# Refining a minibinder against a DUF3303 domain-containing protein

The target is a DUF3303 domain-containing protein from Candidatus Bathyarchaeota archaeon.

Target sequence: MKYIMYWSIDPQNLDAALEKLQKIVPDESGRYPKKMSESYSLAGELNGFRLVEASEEQLRNLMAETIPEVQFSYVPIFEFPKIAKTYSESQK

Starting binder sequence: SIAARTLRASQLLWRLLKIIKEGSDPAAQREARAVYEQLSRLARSILEALDAMPDSEEVRVNREIVETFARIGREDLEAYEARLAN

Co-folded model of the target and the binder:
């Protein structure tokens, strides 16, 4: 399933968060959500997002290994043409 | 919006899992249960809203995600409470 994955790091935890992420980000075993985009942050903040494709197991693994240093939250996302079709059909 | 409520459910799940990982005292157990109750109520609200919409892939996927958040929360809370009962 495809998500926008929001991430947030408390500045107090930055070093510990980066230490965990150093092992997770390059992992290619399929244990963690697959990146669909680069990670972006808001200017001057330790929070941002990345687009990912993930199974339930991948979500569980990421959260279990990064709590509490990184907060992850997820919203499902869809391509715009599909949303436009769904909206058009719901107006009937 | 349904998307905003889905994000909030994801945030409640994160908070629940944080309490479970970090706390074991009676106050932490009460807080974990209270956060799960908030997640469960929000998930039900989202599912009711989705059930009122015409069937679509987006509705089905959003339902599956919200059900997944609630399931993870329930299973992990149950395991936590069982672990602490011993």

Every structure and binding effect described here comes from computer prediction, with no laboratory measurement behind it.

## Round 1: L13->F and E22->I

Judged against the starting design, the variant with L13->F and E22->I has a far looser predicted hold on the target. In binder helix 1, L13 originally grazes target M63, while E22 rests on target P68. The variant has no reliable bound position, so neither substitution can be singled out.

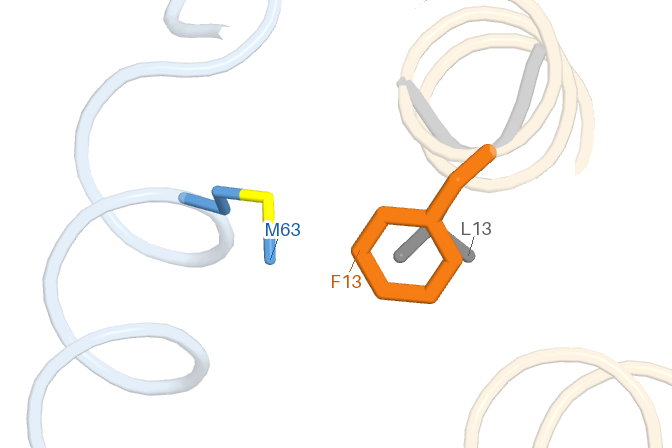
L13->F near target M63, overlaid on the earlier pose, with the old side chain gray, the new one orange and the target blue. Dashes in these pictures mark polar contacts in a single prediction; the description keeps to bonds found in a majority of the models.

## Round 2: L7->Y and N62->D

Introducing L7->Y and N62->D is predicted to lower binding sharply. Binder L7, in helix 1, sits against target Y6, S73 and V75, and binder N62, in helix 3, skims target P76. The variant cannot be placed with confidence. Crowding by tyrosine or a new charge beside proline could be responsible.

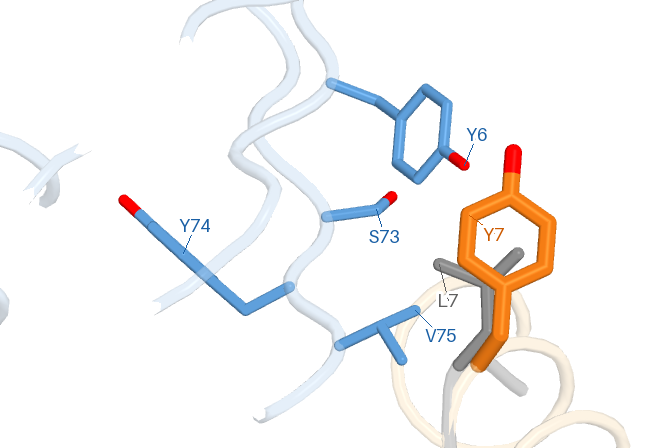
L7->Y with target Y6, S73, Y74 and V75.

## Round 3: K21->Y and E58->W

With K21->Y and E58->W in place, the modelled binder engages the target worse than the starting design does. Binder K21, though near the like-charged target K20, hydrogen-bonds to the backbone of target A64 and I67. Tyrosine lies against target I67 and P68 without those bonds, and binder K18 loses target I67.

In helix 3, tryptophan keeps E58's contact with target F78 and adds target I83. The lost hydrogen bonds may outweigh this extra packing, although the two effects cannot be separated.

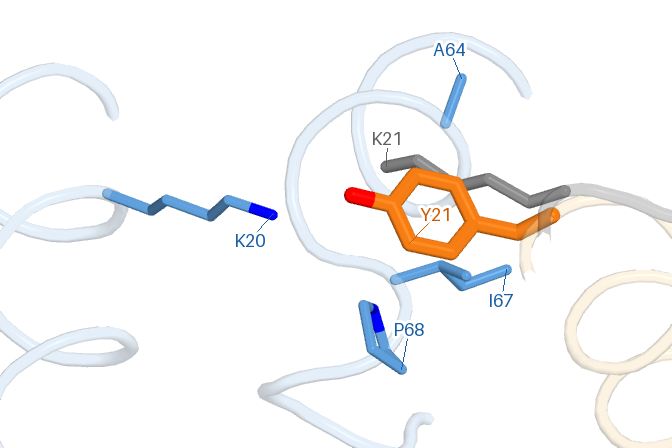
K21->Y with target K20, A64, I67 and P68.

## Round 4: L17->Y

L17->Y is expected to impair binding severely. Binder L17, in helix 1, nestles against the hydrophobic target residues M63 and I67. No dependable complex emerges with tyrosine, whose rigid ring and hydroxyl may fit this patch poorly.

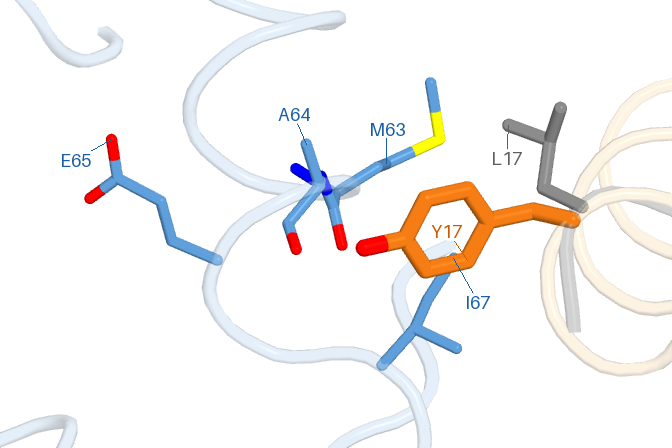
L17->Y overlaid on the earlier pose, with target M63, A64, E65 and I67.

## Round 5: L17->F

Compared with the starting design, the L17->F variant has a much looser computed hold. Leucine's contacts with target M63 and I67 again give way to an uncertain placement. Phenylalanine lacks tyrosine's hydroxyl, so the ring's size or shape seems enough to cause trouble.

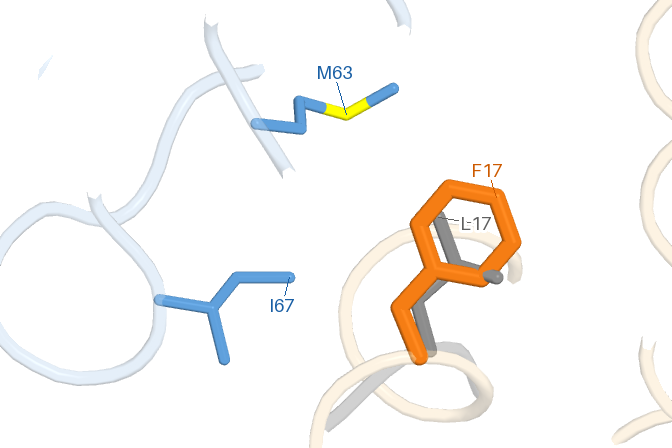
L17->F with target M63 and I67.

## Round 6: L7->V and E22->Q

Introducing L7->V and E22->Q lowers predicted binding. Where binder L7 reaches target Y6, S73 and V75, the shorter valine keeps only V75. Glutamine rests on target P68 as glutamate does. Lost reach at binder position 7 is a plausible cause, though it is not tested alone.

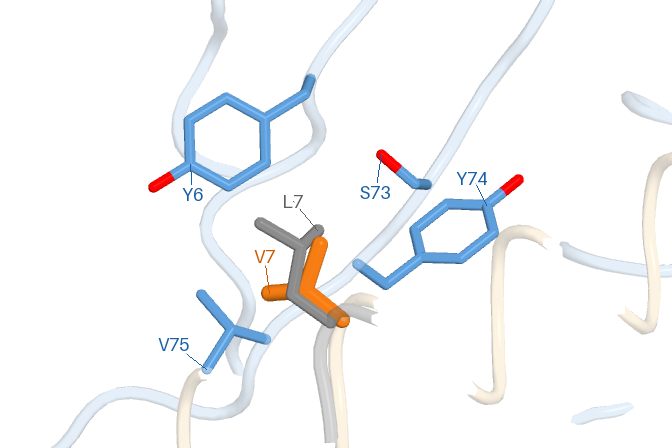
L7->V with target Y6, S73, Y74 and V75.

## Round 7: L17->N

With L17->N in place, predicted engagement is far worse than for the starting design. The binder finds no convincing position. Asparagine is close to leucine in size, but its polar amide is presumably a poor partner for target M63 and I67.

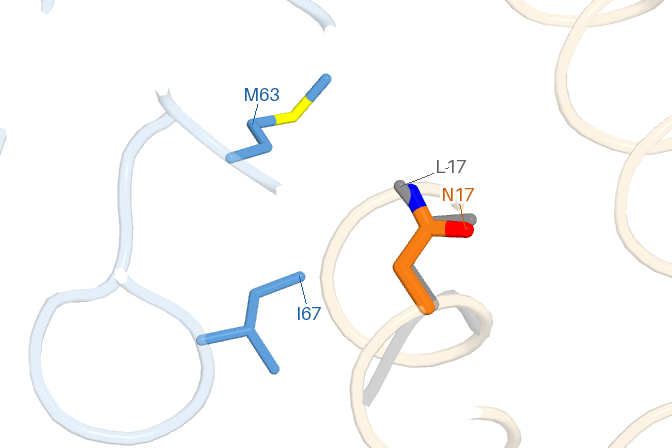
L17->N overlaid on the earlier pose, with target M63 and I67.

## Round 8: I72->M

I72->M is predicted to improve binding. Both side chains at this helix 3 position lie against target E56 and R60, so the contacts do not explain the gain. Flexible, unbranched methionine may settle more easily along the carbon stems of those charged residues. I72->M is carried forward in the new best design so far.

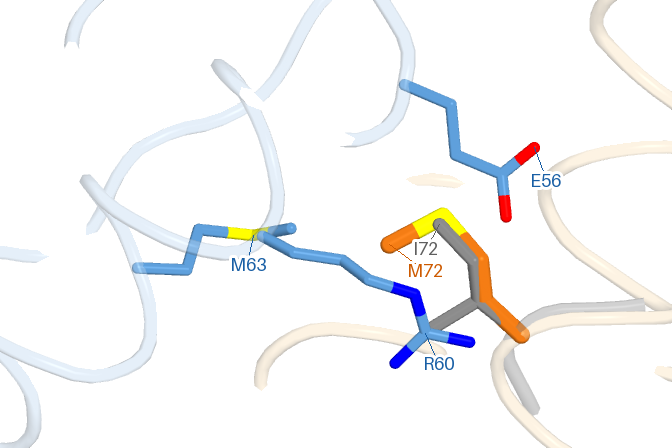
I72->M with target E56, R60 and M63.

## Round 9: L13->Y and L17->D

Judged against the best design so far, the variant with L13->Y and L17->D has a far looser modelled hold. Beforehand, target M63 is brushed by binder L13 and supports binder L17. Afterwards, the binder's placement is unreliable. Burying aspartate's charge against methionine would be costly, though tyrosine may contribute too.

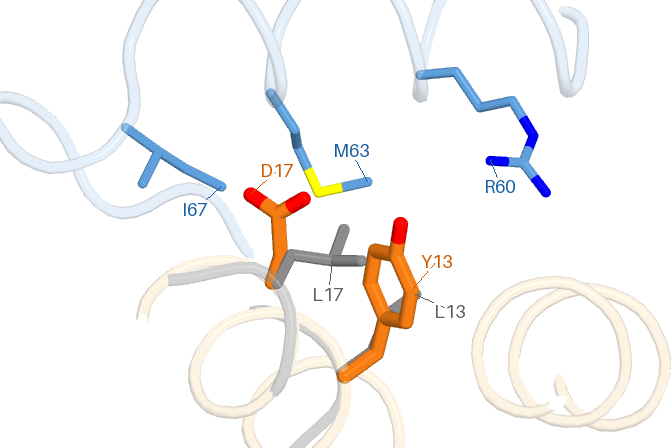
L17->D and L13->Y overlaid on the earlier pose, with target R60, M63 and I67.

## Round 10: L17->V

Introducing L17->V is expected to lower binding. Valine contacts target I67 instead of M63, while binder T6 and L7 pick up target P76 and Y74, respectively. The setback is milder than with rings or asparagine, suggesting that valine has suitable chemistry but too little reach.

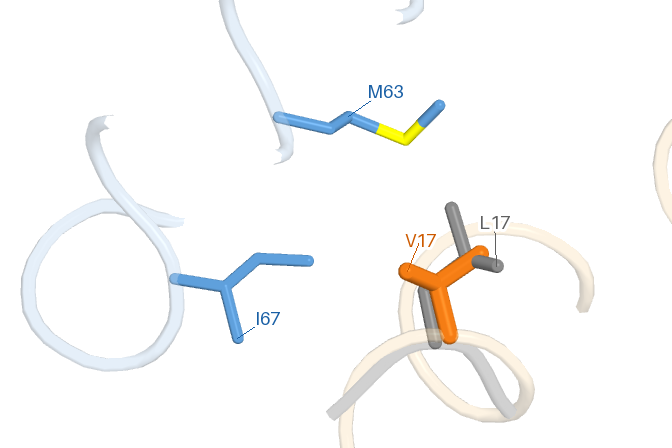
L17->V with target M63 and I67.

## Round 11: S10->A and E58->F

With S10->A and E58->F in place, computed engagement is far worse than for the best design so far. In helix 1, alanine keeps S10's contact with target S73 but lacks the hydroxyl to hydrogen-bond with the backbone of target Y74. Binder E58 lies against target F78 and I83, whereas phenylalanine only grazes them and target T86. Either loss could matter, and a new contact between binder F69 and target Y74 does not compensate.

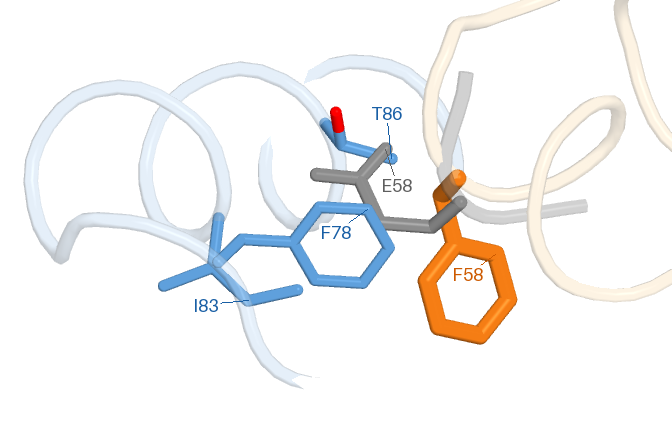
E58->F with target F78, I83 and T86.

## Round 12: T68->I

T68->I makes essentially no difference to predicted binding. Threonine and isoleucine, both branched near the backbone, lean on target E56 from helix 3, so the hydroxyl appears dispensable. The best design so far stays unchanged.

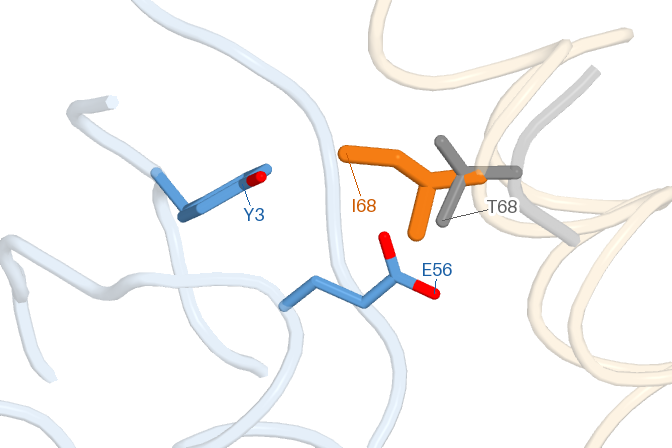
T68->I with target Y3 and E56.

## Round 13: W14->T

Relative to the best design so far, the W14->T variant's predicted hold is far looser. Binder W14, in helix 1, spans target I67, P68 and Q71 and hydrogen-bonds to the backbone of target V70. Threonine retains only target Q71 and bonds to the backbone of target F72 instead.

Binder L13 gains target M63, but binder K18 loses its packing against target I67, and binder K21 its hydrogen bond there. The broad indole ring seems to help seat neighboring residues as well.

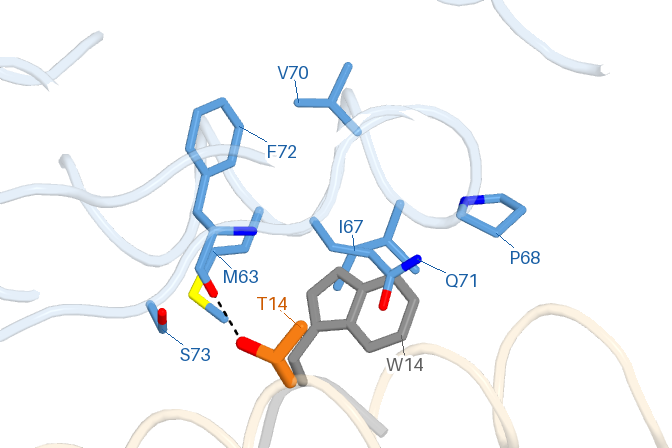
W14->T with target M63, I67, P68 and V70 through S73.

## Round 14: Q11->N

Introducing Q11->N is expected to leave binding about the same. Binder Q11, in helix 1, hardly reaches target Q71 and S73, while asparagine hydrogen-bonds to both. These bonds may simply replace ones made with water. The substitution is not kept.

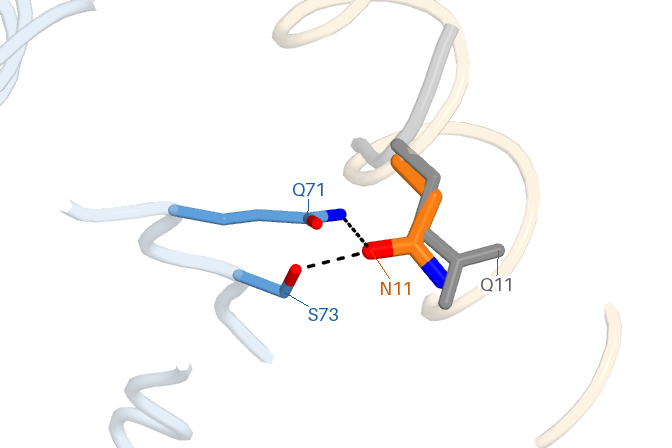
Q11->N with target Q71 and S73.

## Round 15: E22->L and T68->I

With E22->L and T68->I in place, the modelled binder engages the target better than the best design so far does. Binder positions 22 and 68 still meet target P68 and E56, respectively, and binder F69 gains target Y74.

Because T68->I alone is neutral, the gain likely comes from E22->L or from the pairing. Leucine plausibly suits the nonpolar proline ring better than glutamate does. Both substitutions are carried forward with I72->M.

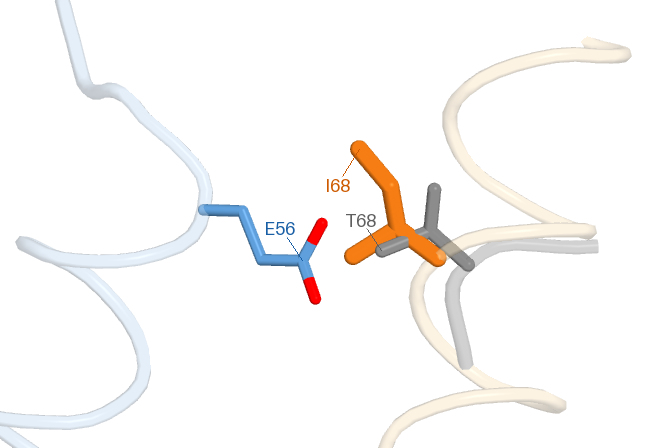
T68->I with target E56.

## Round 16: I68->K and R71->K

Together, I68->K and R71->K are predicted to impair binding. In helix 3, I68 rests against target E56 and R71 forms a salt bridge with it. The variant docks differently: binder K68 hydrogen-bonds to the backbone of target A64, and binder K71 has no consistent partner. Positive charge alone seems insufficient to preserve the arrangement around target E56.

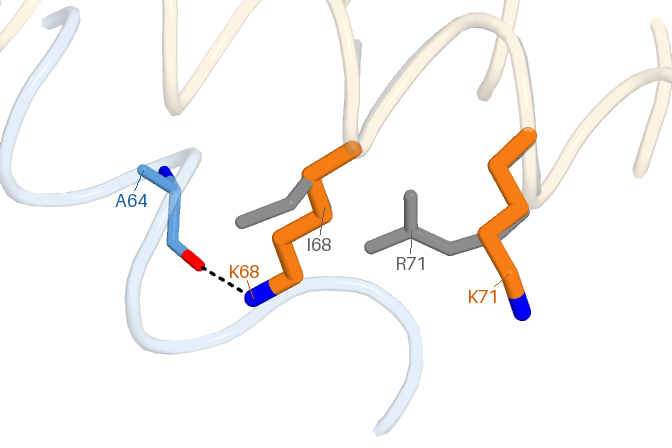
I68->K and R71->K with target A64, the old binder overlaid on the new pose.

## Round 17: D76->Y

Judged against the best design so far, the D76->Y variant has a much looser computed hold. Binder D76, in helix 3, forms a salt bridge with target R60. Tyrosine leaves the binder without a trustworthy placement, perhaps because it removes that charge pairing while adding bulk.

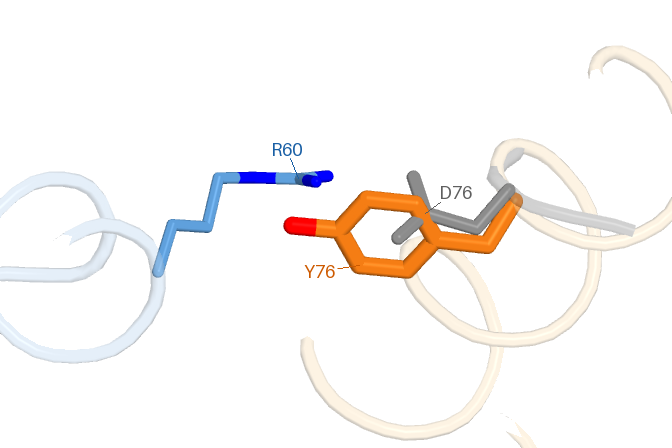
D76->Y overlaid on the earlier pose, with target R60.

## Round 18: L17->H

Introducing L17->H greatly lowers predicted binding. Leucine sits against target M63, whereas histidine only brushes target M63 and I67. Binder W14 also loses target M63, so a polar ring here appears to disturb nearby packing too.

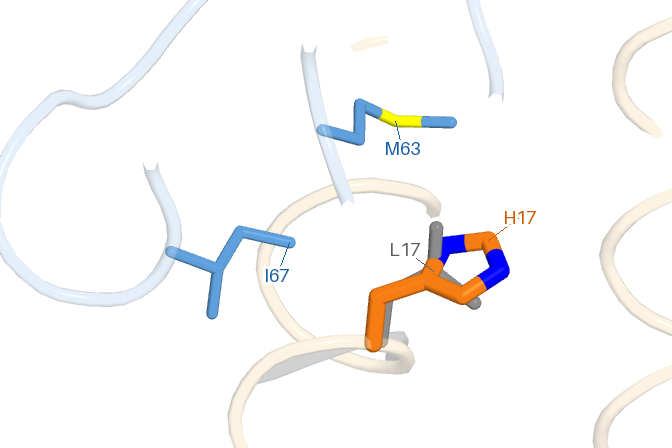
L17->H with target M63 and I67.

## Round 19: I65->A

I65->A is expected to improve binding. In helix 3, I65 contacts target M1, Y3 and P76, and alanine keeps only P76. In helix 1, however, T6 gains target P76, and L7 gains target S73 and Y74. A smaller side chain on one helix may let the other settle closer. The substitution is kept.

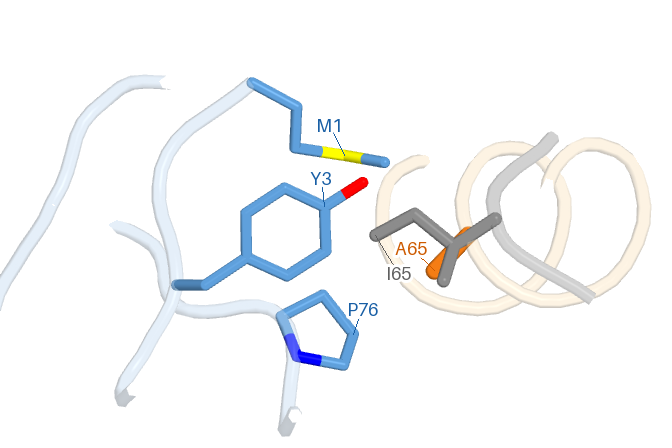
I65->A with target M1, Y3 and P76.

## The final design: E22->L, I65->A, T68->I and I72->M

The best design overall carries these four substitutions and is predicted to bind far better than the starting design, with a confidently modelled interface.

Final binder sequence: SIAARTLRASQLLWRLLKIIKLGSDPAAQREARAVYEQLSRLARSILEALDAMPDSEEVRVNREAVEIFARMGREDLEAYEARLAN

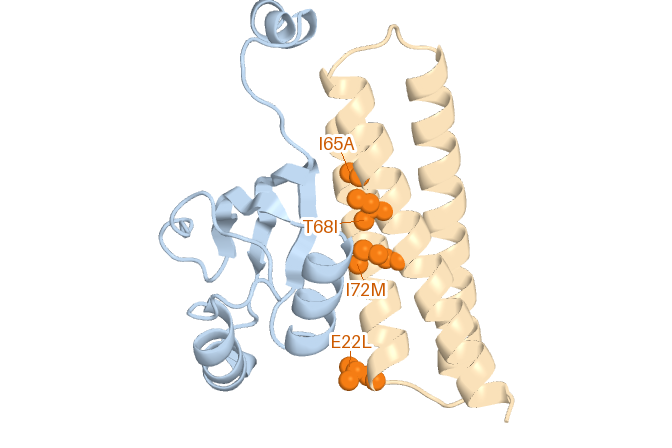
The final complex, with the target pale blue, the binder pale orange and the substituted side chains as orange spheres.

## What this target wants from a binder

On binder helix 1, the predictions favor closely fitted hydrophobic side chains: leucine at 17 against target M63, tryptophan at 14 across the target loop around I67, and probably leucines at 7 and 22 against target V75 and P68. Binder S10 and K21 hydrogen-bond to the target backbone and seem worth preserving, although neither is changed alone.

On binder helix 3, they favor a small alanine at 65 beside target P76 and methionine at 72 against target E56, L59 and R60. Position 68 accepts threonine or isoleucine. The favored design also keeps salt bridges from binder R71 to target E56 and from binder E75 and D76 to target R60.

The predictions argue against aromatic, polar or shorter side chains at binder position 17, against shrinking W14 to threonine, and against trading D76 for tyrosine. They also suggest judging a substitution across the whole interface, since an added hydrogen bond can bring nothing and a trimmed side chain can help.